# Fitting a minibinder to a mucin binding domain

How does a helical protein hold on to a surface of strands and loops? This site on the mucin binding domain-containing protein of Lactobacillus helveticus mixes greasy side chains with polar groups. Burying the former is usually favourable, while covering the latter costs them their hydrogen bonds to water.

The target sequence: MAETSENPETETQEAVINFIDLDQNGKQLTSSGVLRGMPGESINDLYSSEIPLKVIKKAGYKVVFNNFDIPGVTQRFSNNKVMIQIFTIGLSKKDSTEGNN

The starting minibinder, 94 residues long: QFLEIDLSGFSEKLQKVAEPIIKNIEKVLKKEVKKSGSKSESEFIRIYIKLVFKFLKKFKKDFPSPEDYKEFLALLFSNPAVQQLMKFLLRILQ

Structures and outcomes alike are computed predictions, not measurements. Each variant makes its swaps in the current lead, the best binder so far.

## Helices 3 and 4 across the strands

Would F77M be expected to bind less well than the starting design? Prediction: no, better. On binder helix 3, phenylalanine touches target I20, F65 and T88. Methionine gives up I20, and its backbone hydrogen bond moves from target N67 to T88. The flexible chain may settle more easily against the strands, even though binder E41 loses a hydrogen bond to target I84 and binder K70 its salt bridge to target D95. F77M is carried forward.

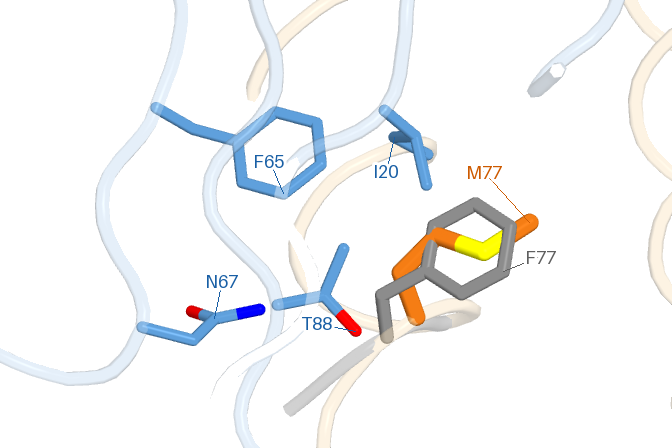
F77M with target I20, F65, N67 and T88, showing the old side chain in gray, the new in orange and the target in blue. Here and below, any dashes link polar atoms that lie close in one sampled model; the description keeps to bonds found in a majority of the models.

Does P66K/M86Q reduce predicted affinity? Prediction: no, it rises sharply. Binder position 66 makes no lasting target contact as either residue. On helix 4, glutamine 86 keeps methionine's contact with target M83 and adds a hydrogen bond to the backbone of I84. The pose shifts, and binder L90 meets target M83. The new bond is a plausible contributor, though this pair cannot assign credit. Both swaps join the current lead.

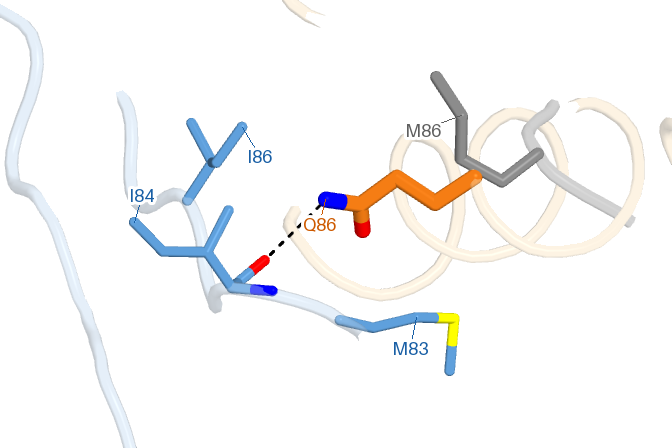
M86Q with target M83, I84 and I86.

## The loop contacts and helix 4

Is F53I/L90I a favourable change for modelled binding? Prediction: no, strongly unfavourable. Binder F53, on helix 2, covers target L22, N25 and G26, while L90, on helix 4, rests against target V82 and M83. Neither isoleucine holds a steady contact, and in the shifted pose binder L73 leaves target L22. Either swap could be responsible.

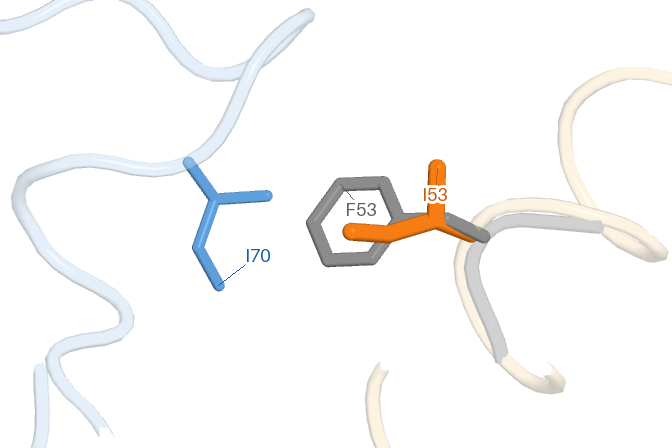
F53I with target I70, the old binder laid onto the new pose.

Does S78T/L90W weaken or strengthen the computed grip? Prediction: it weakens it greatly. In a binder loop, S78 only grazes target N67 and I86, whereas threonine presses against F65 and N67. Tryptophan keeps target M83 but loses V82. The binder moves, and its A74 and M77 lose their backbone hydrogen bonds to the target, suggesting that the added bulk disturbs its seating.

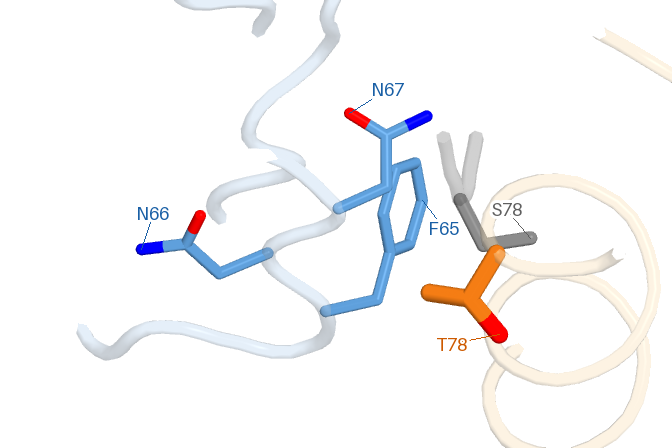
S78T with target F65, N66 and N67, the old binder laid onto the new pose.

Is Q86M predicted to bind less well than the current lead? Prediction: yes, far less well. Restoring methionine preserves packing against target M83 but removes the hydrogen bond to I84, and new packing by binder E41 and I45 does not compensate. This reversal isolates position 86 and suggests that glutamine's amide supplies a backbone partner that methionine cannot.

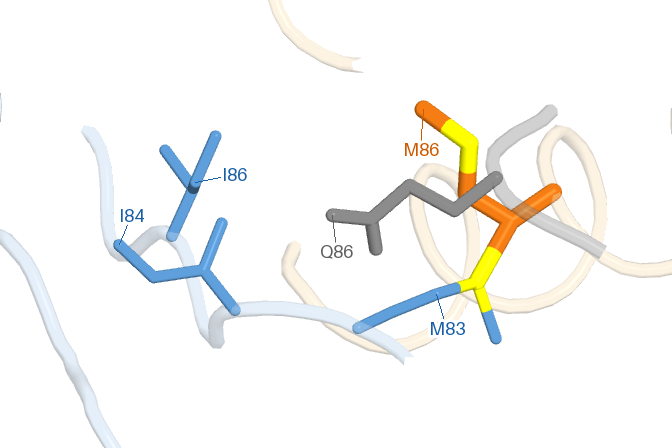
Q86M with target M83, I84 and I86.

## Helix 3 beside target V64 and F65

Is A74E favourable or unfavourable for predicted binding? Prediction: very unfavourable. Alanine sits against target F65 and bonds through its backbone to N67. Glutamate keeps the packing but loses that bond, and target N67 bonds to binder M77 instead. A long, charged side chain probably fits poorly beside this aromatic ring.

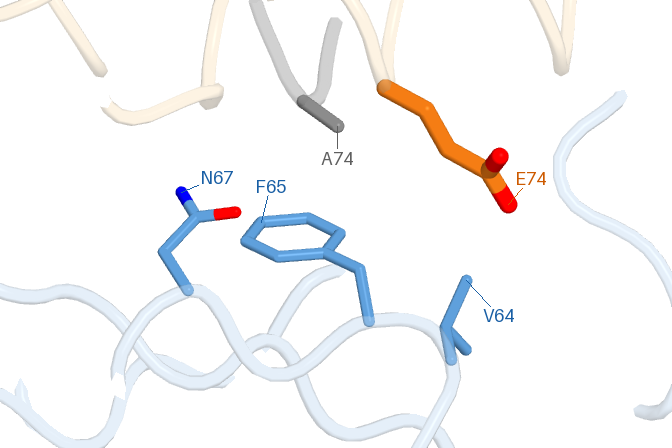
A74E with target V64, F65 and N67.

Would M77Y be expected to bind less well than the current lead? Prediction: yes, much less well. Tyrosine regains target I20 and switches the backbone bond from T88 to N67, resembling the original phenylalanine. The pose shifts, creating contacts with target D23 and N25, but binder F53, K70 and L73 lose packing against target L22, V64 and F65, respectively. Both rings fare worse than methionine, perhaps because they seat the helix awkwardly.

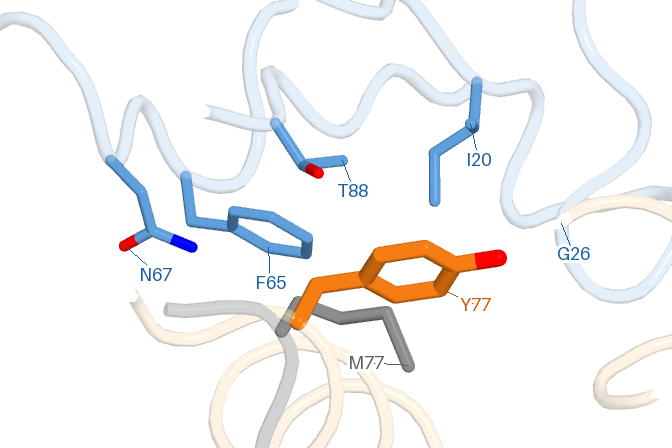
M77Y with target I20, G26, F65, N67 and T88.

Does K70F reduce computed affinity? Prediction: yes, it seems to fall. In the current lead, binder K70 lies against target V64 and again forms a salt bridge with D95. Phenylalanine keeps V64 and reaches target T97, but cannot pair with a charge, and binder N79 slips off target Q85. The ring apparently does not repay these losses.

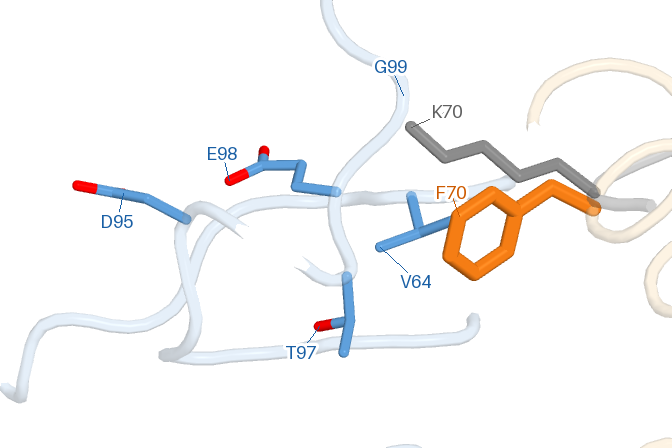
K70F with target V64, D95, T97, E98 and G99.

## The flanks and the strand around target I86

Is F53Y/L90M favourable for modelled binding? Prediction: no, strongly unfavourable. These look like gentle swaps, adding a hydroxyl to the ring facing target L22, N25 and G26 and putting a more flexible chain beside target V82 and M83. Yet the variant cannot be placed reliably, so contacts offer no explanation.

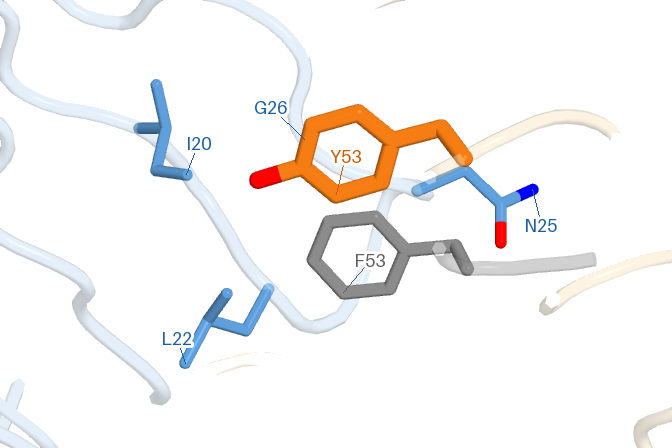
F53Y with target I20, L22, N25 and G26.

Does N79A/L90I tighten or loosen the predicted hold? Prediction: it loosens it considerably. Binder N79, on helix 4, touches target Q85 and F87 and hydrogen bonds to the backbone of I86. Alanine, lacking the amide, retains only F87. Isoleucine 90 keeps target M83 but loses V82, so both polar and greasy losses may contribute.

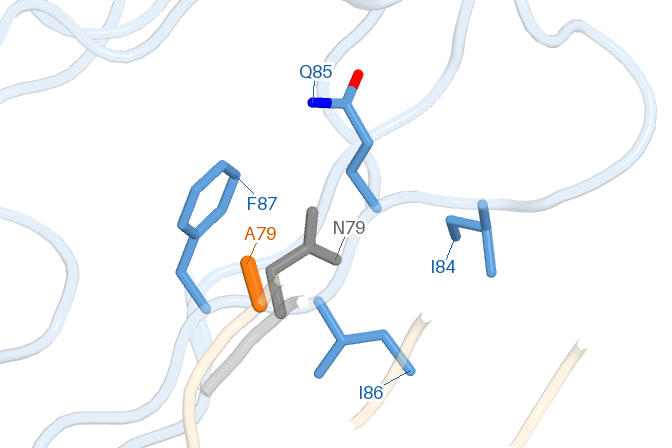
N79A with target I84, Q85, I86 and F87.

Is L90F predicted to bind less well than the current lead? Prediction: yes, far less well. Phenylalanine touches target M83 without leucine's contact with V82, and binder N79 loses target Q85. With position 90 isolated, hydrophobicity alone looks insufficient: leucine's shape seems to suit this loop better than a flat ring.

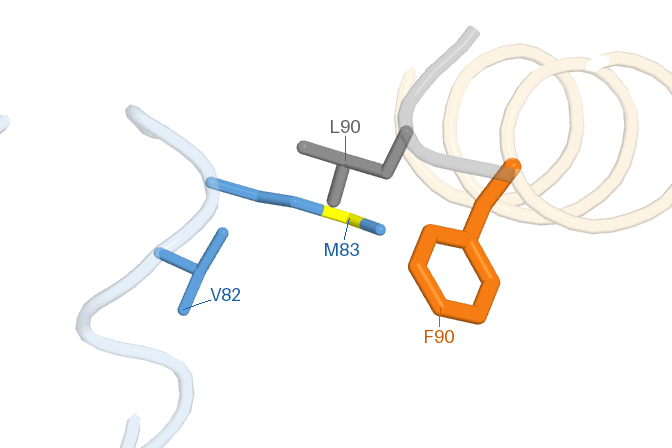
L90F with target V82 and M83.

Is F53S/K70A favourable or unfavourable for computed binding? Prediction: highly unfavourable. Serine removes the ring covering target L22, N25 and G26, and alanine removes the chain reaching target V64 and D95. Lost packing is a reasonable guess, but there is no trustworthy pose to check it against.

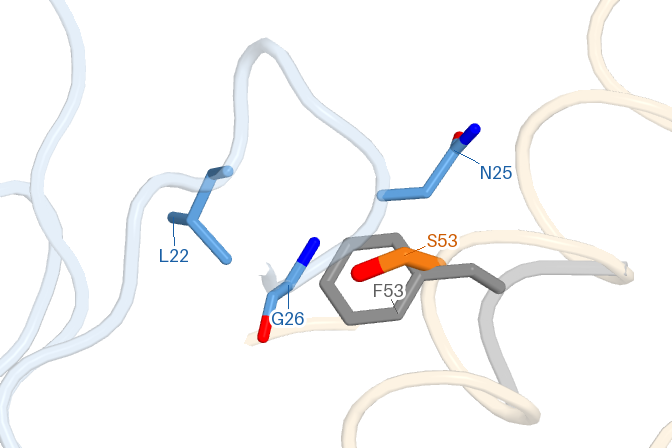
F53S with target L22, N25 and G26.

Would M77V/L90E be expected to bind less well than the current lead? Prediction: yes, by a wide margin. Valine preserves methionine's contacts with target F65 and T88, including the backbone bond. Glutamate 90 loses steady contact with the greasy target pair V82 and M83. That makes L90E the likelier culprit, though the shorter valine may also carry a cost.

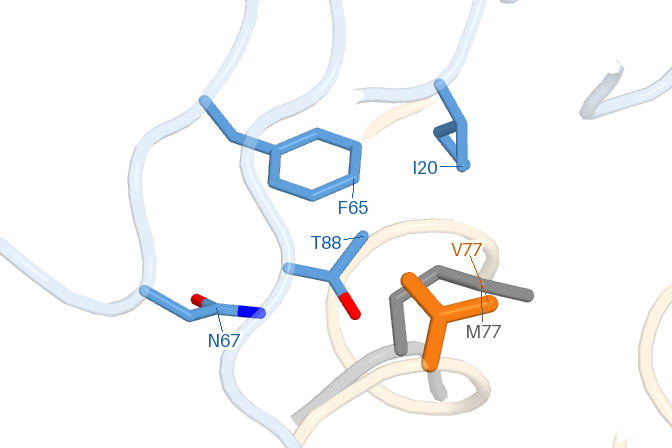
M77V with target I20, F65, N67 and T88.

## Around target V64

Does K70I/V82N reduce predicted affinity? Prediction: no, it seems to increase. Isoleucine keeps contact with target V64 while giving up the salt bridge to D95, so that bridge appears dispensable. A compact hydrophobe may suit this spot better than the earlier phenylalanine. On helix 4, binder position 82 touches target I86 as either valine or asparagine. The contacts do not reveal which swap helps, and both enter the current lead.

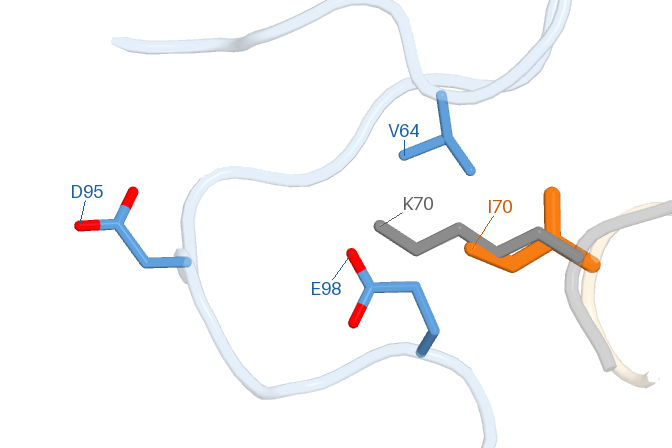
K70I with target V64, D95 and E98.

Is I70L/S78W a favourable change for modelled binding? Prediction: no, very unfavourable. Leucine moves the branch point of the side chain facing target V64, and tryptophan replaces the small serine that skims target N67 and I86. Crowding at the binder loop is conceivable, but no dependable pose emerges to show it.

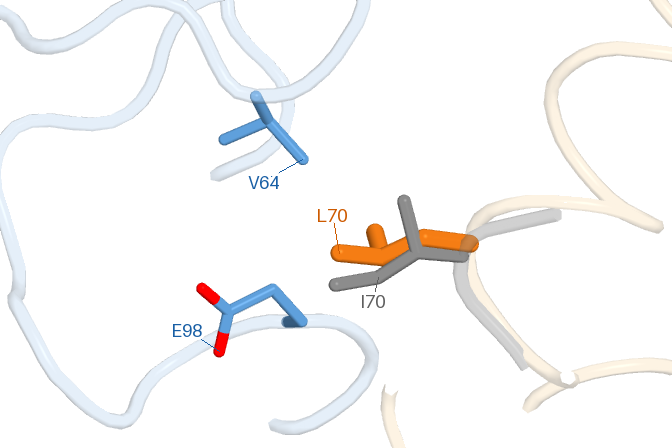
I70L with target V64 and E98, the variant laid onto the earlier design's pose.

## The patches at target L22, F65 and M83

Does F53L/Q86E weaken or strengthen the computed grip? Prediction: it weakens it greatly. Leucine retains target L22 and N25 but misses G26. Glutamate stays against target M83 and hydrogen bonds to N80 in place of the I84 backbone, possibly because it lacks glutamine's donor group. As the pose shifts, binder N82 leaves target I86 and binder K87 leaves target M83. The blame could lie with either swap.

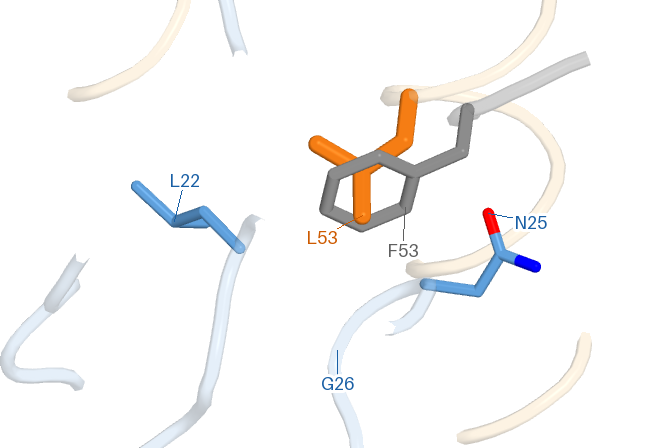
F53L with target L22, N25 and G26.

Is F53L/L73T predicted to bind less well than the current lead? Prediction: yes, much less well. Leucine 53 now reaches only target L22. On helix 3, binder L73 spans target L22 and F65, while the shorter, more polar threonine holds neither. The binder shifts, and its N79 and K87 lose packing too, suggesting that this hydrophobic cluster helps position helix 4.

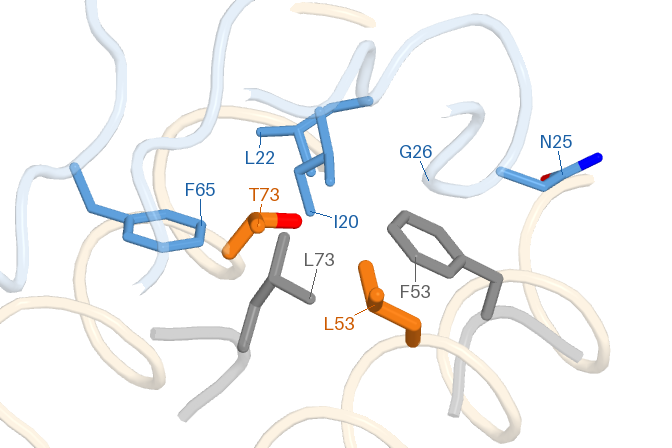
F53L/L73T with target I20, L22, N25, G26 and F65.

Is A74T/Q83I favourable or unfavourable for predicted binding? Prediction: neither, it looks neutral. Threonine keeps alanine's contact with target F65 and, unlike glutamate, its backbone bond to N67. On helix 4, isoleucine 83 still touches target M83 but loses glutamine's bond to the I84 backbone, while binder F53 gains target I20. The swaps may each be harmless or may offset one another. The current lead stays.

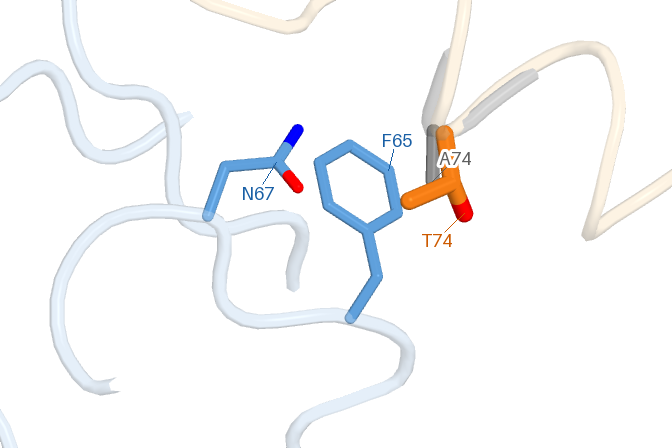
A74T with target F65 and N67.

## The whole interface

The best design carries P66K/K70I/F77M/V82N/M86Q. Its interface is modelled with confidence, and it is predicted to bind far better than the start.

Its sequence: QFLEIDLSGFSEKLQKVAEPIIKNIEKVLKKEVKKSGSKSESEFIRIYIKLVFKFLKKFKKDFPSKEDYIEFLALLMSNPANQQLQKFLLRILQ

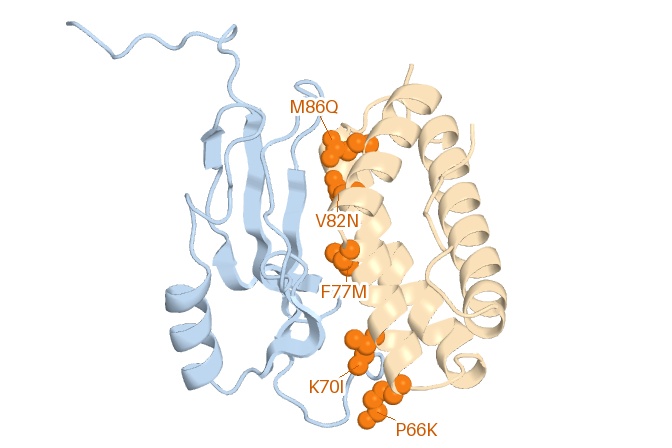
The final complex, with the target pale blue, the binder pale orange and side chains that differ from the start as orange spheres.

The predictions favour a binder that combines well-fitted hydrophobes with neutral amides. On the greasy side, binder F53 covers target L22, N25 and G26, while binder L73, A74 and M77 gather around target F65. Methionine is preferred over phenylalanine or tyrosine at binder position 77, and position 74 seems to want something small and uncharged. Binder I70 against target V64 is favoured together with binder N82.

On the polar side, binder N79 bonds to the backbone of target I86, and binder Q83 and Q86 to that of target I84. The case for glutamine is clearest at 86, while 83 looks more forgiving.

The predictions also favour keeping binder F53, S78 and L90. Every variant that changes them fares much worse, although 53 and 78 are only changed alongside other positions, and L90 is not among the final model's steady contacts. The changes to avoid in the binder are rings at 70, 77 or 90, glutamate at 74 and probably at 90, and loss of the amide at 86.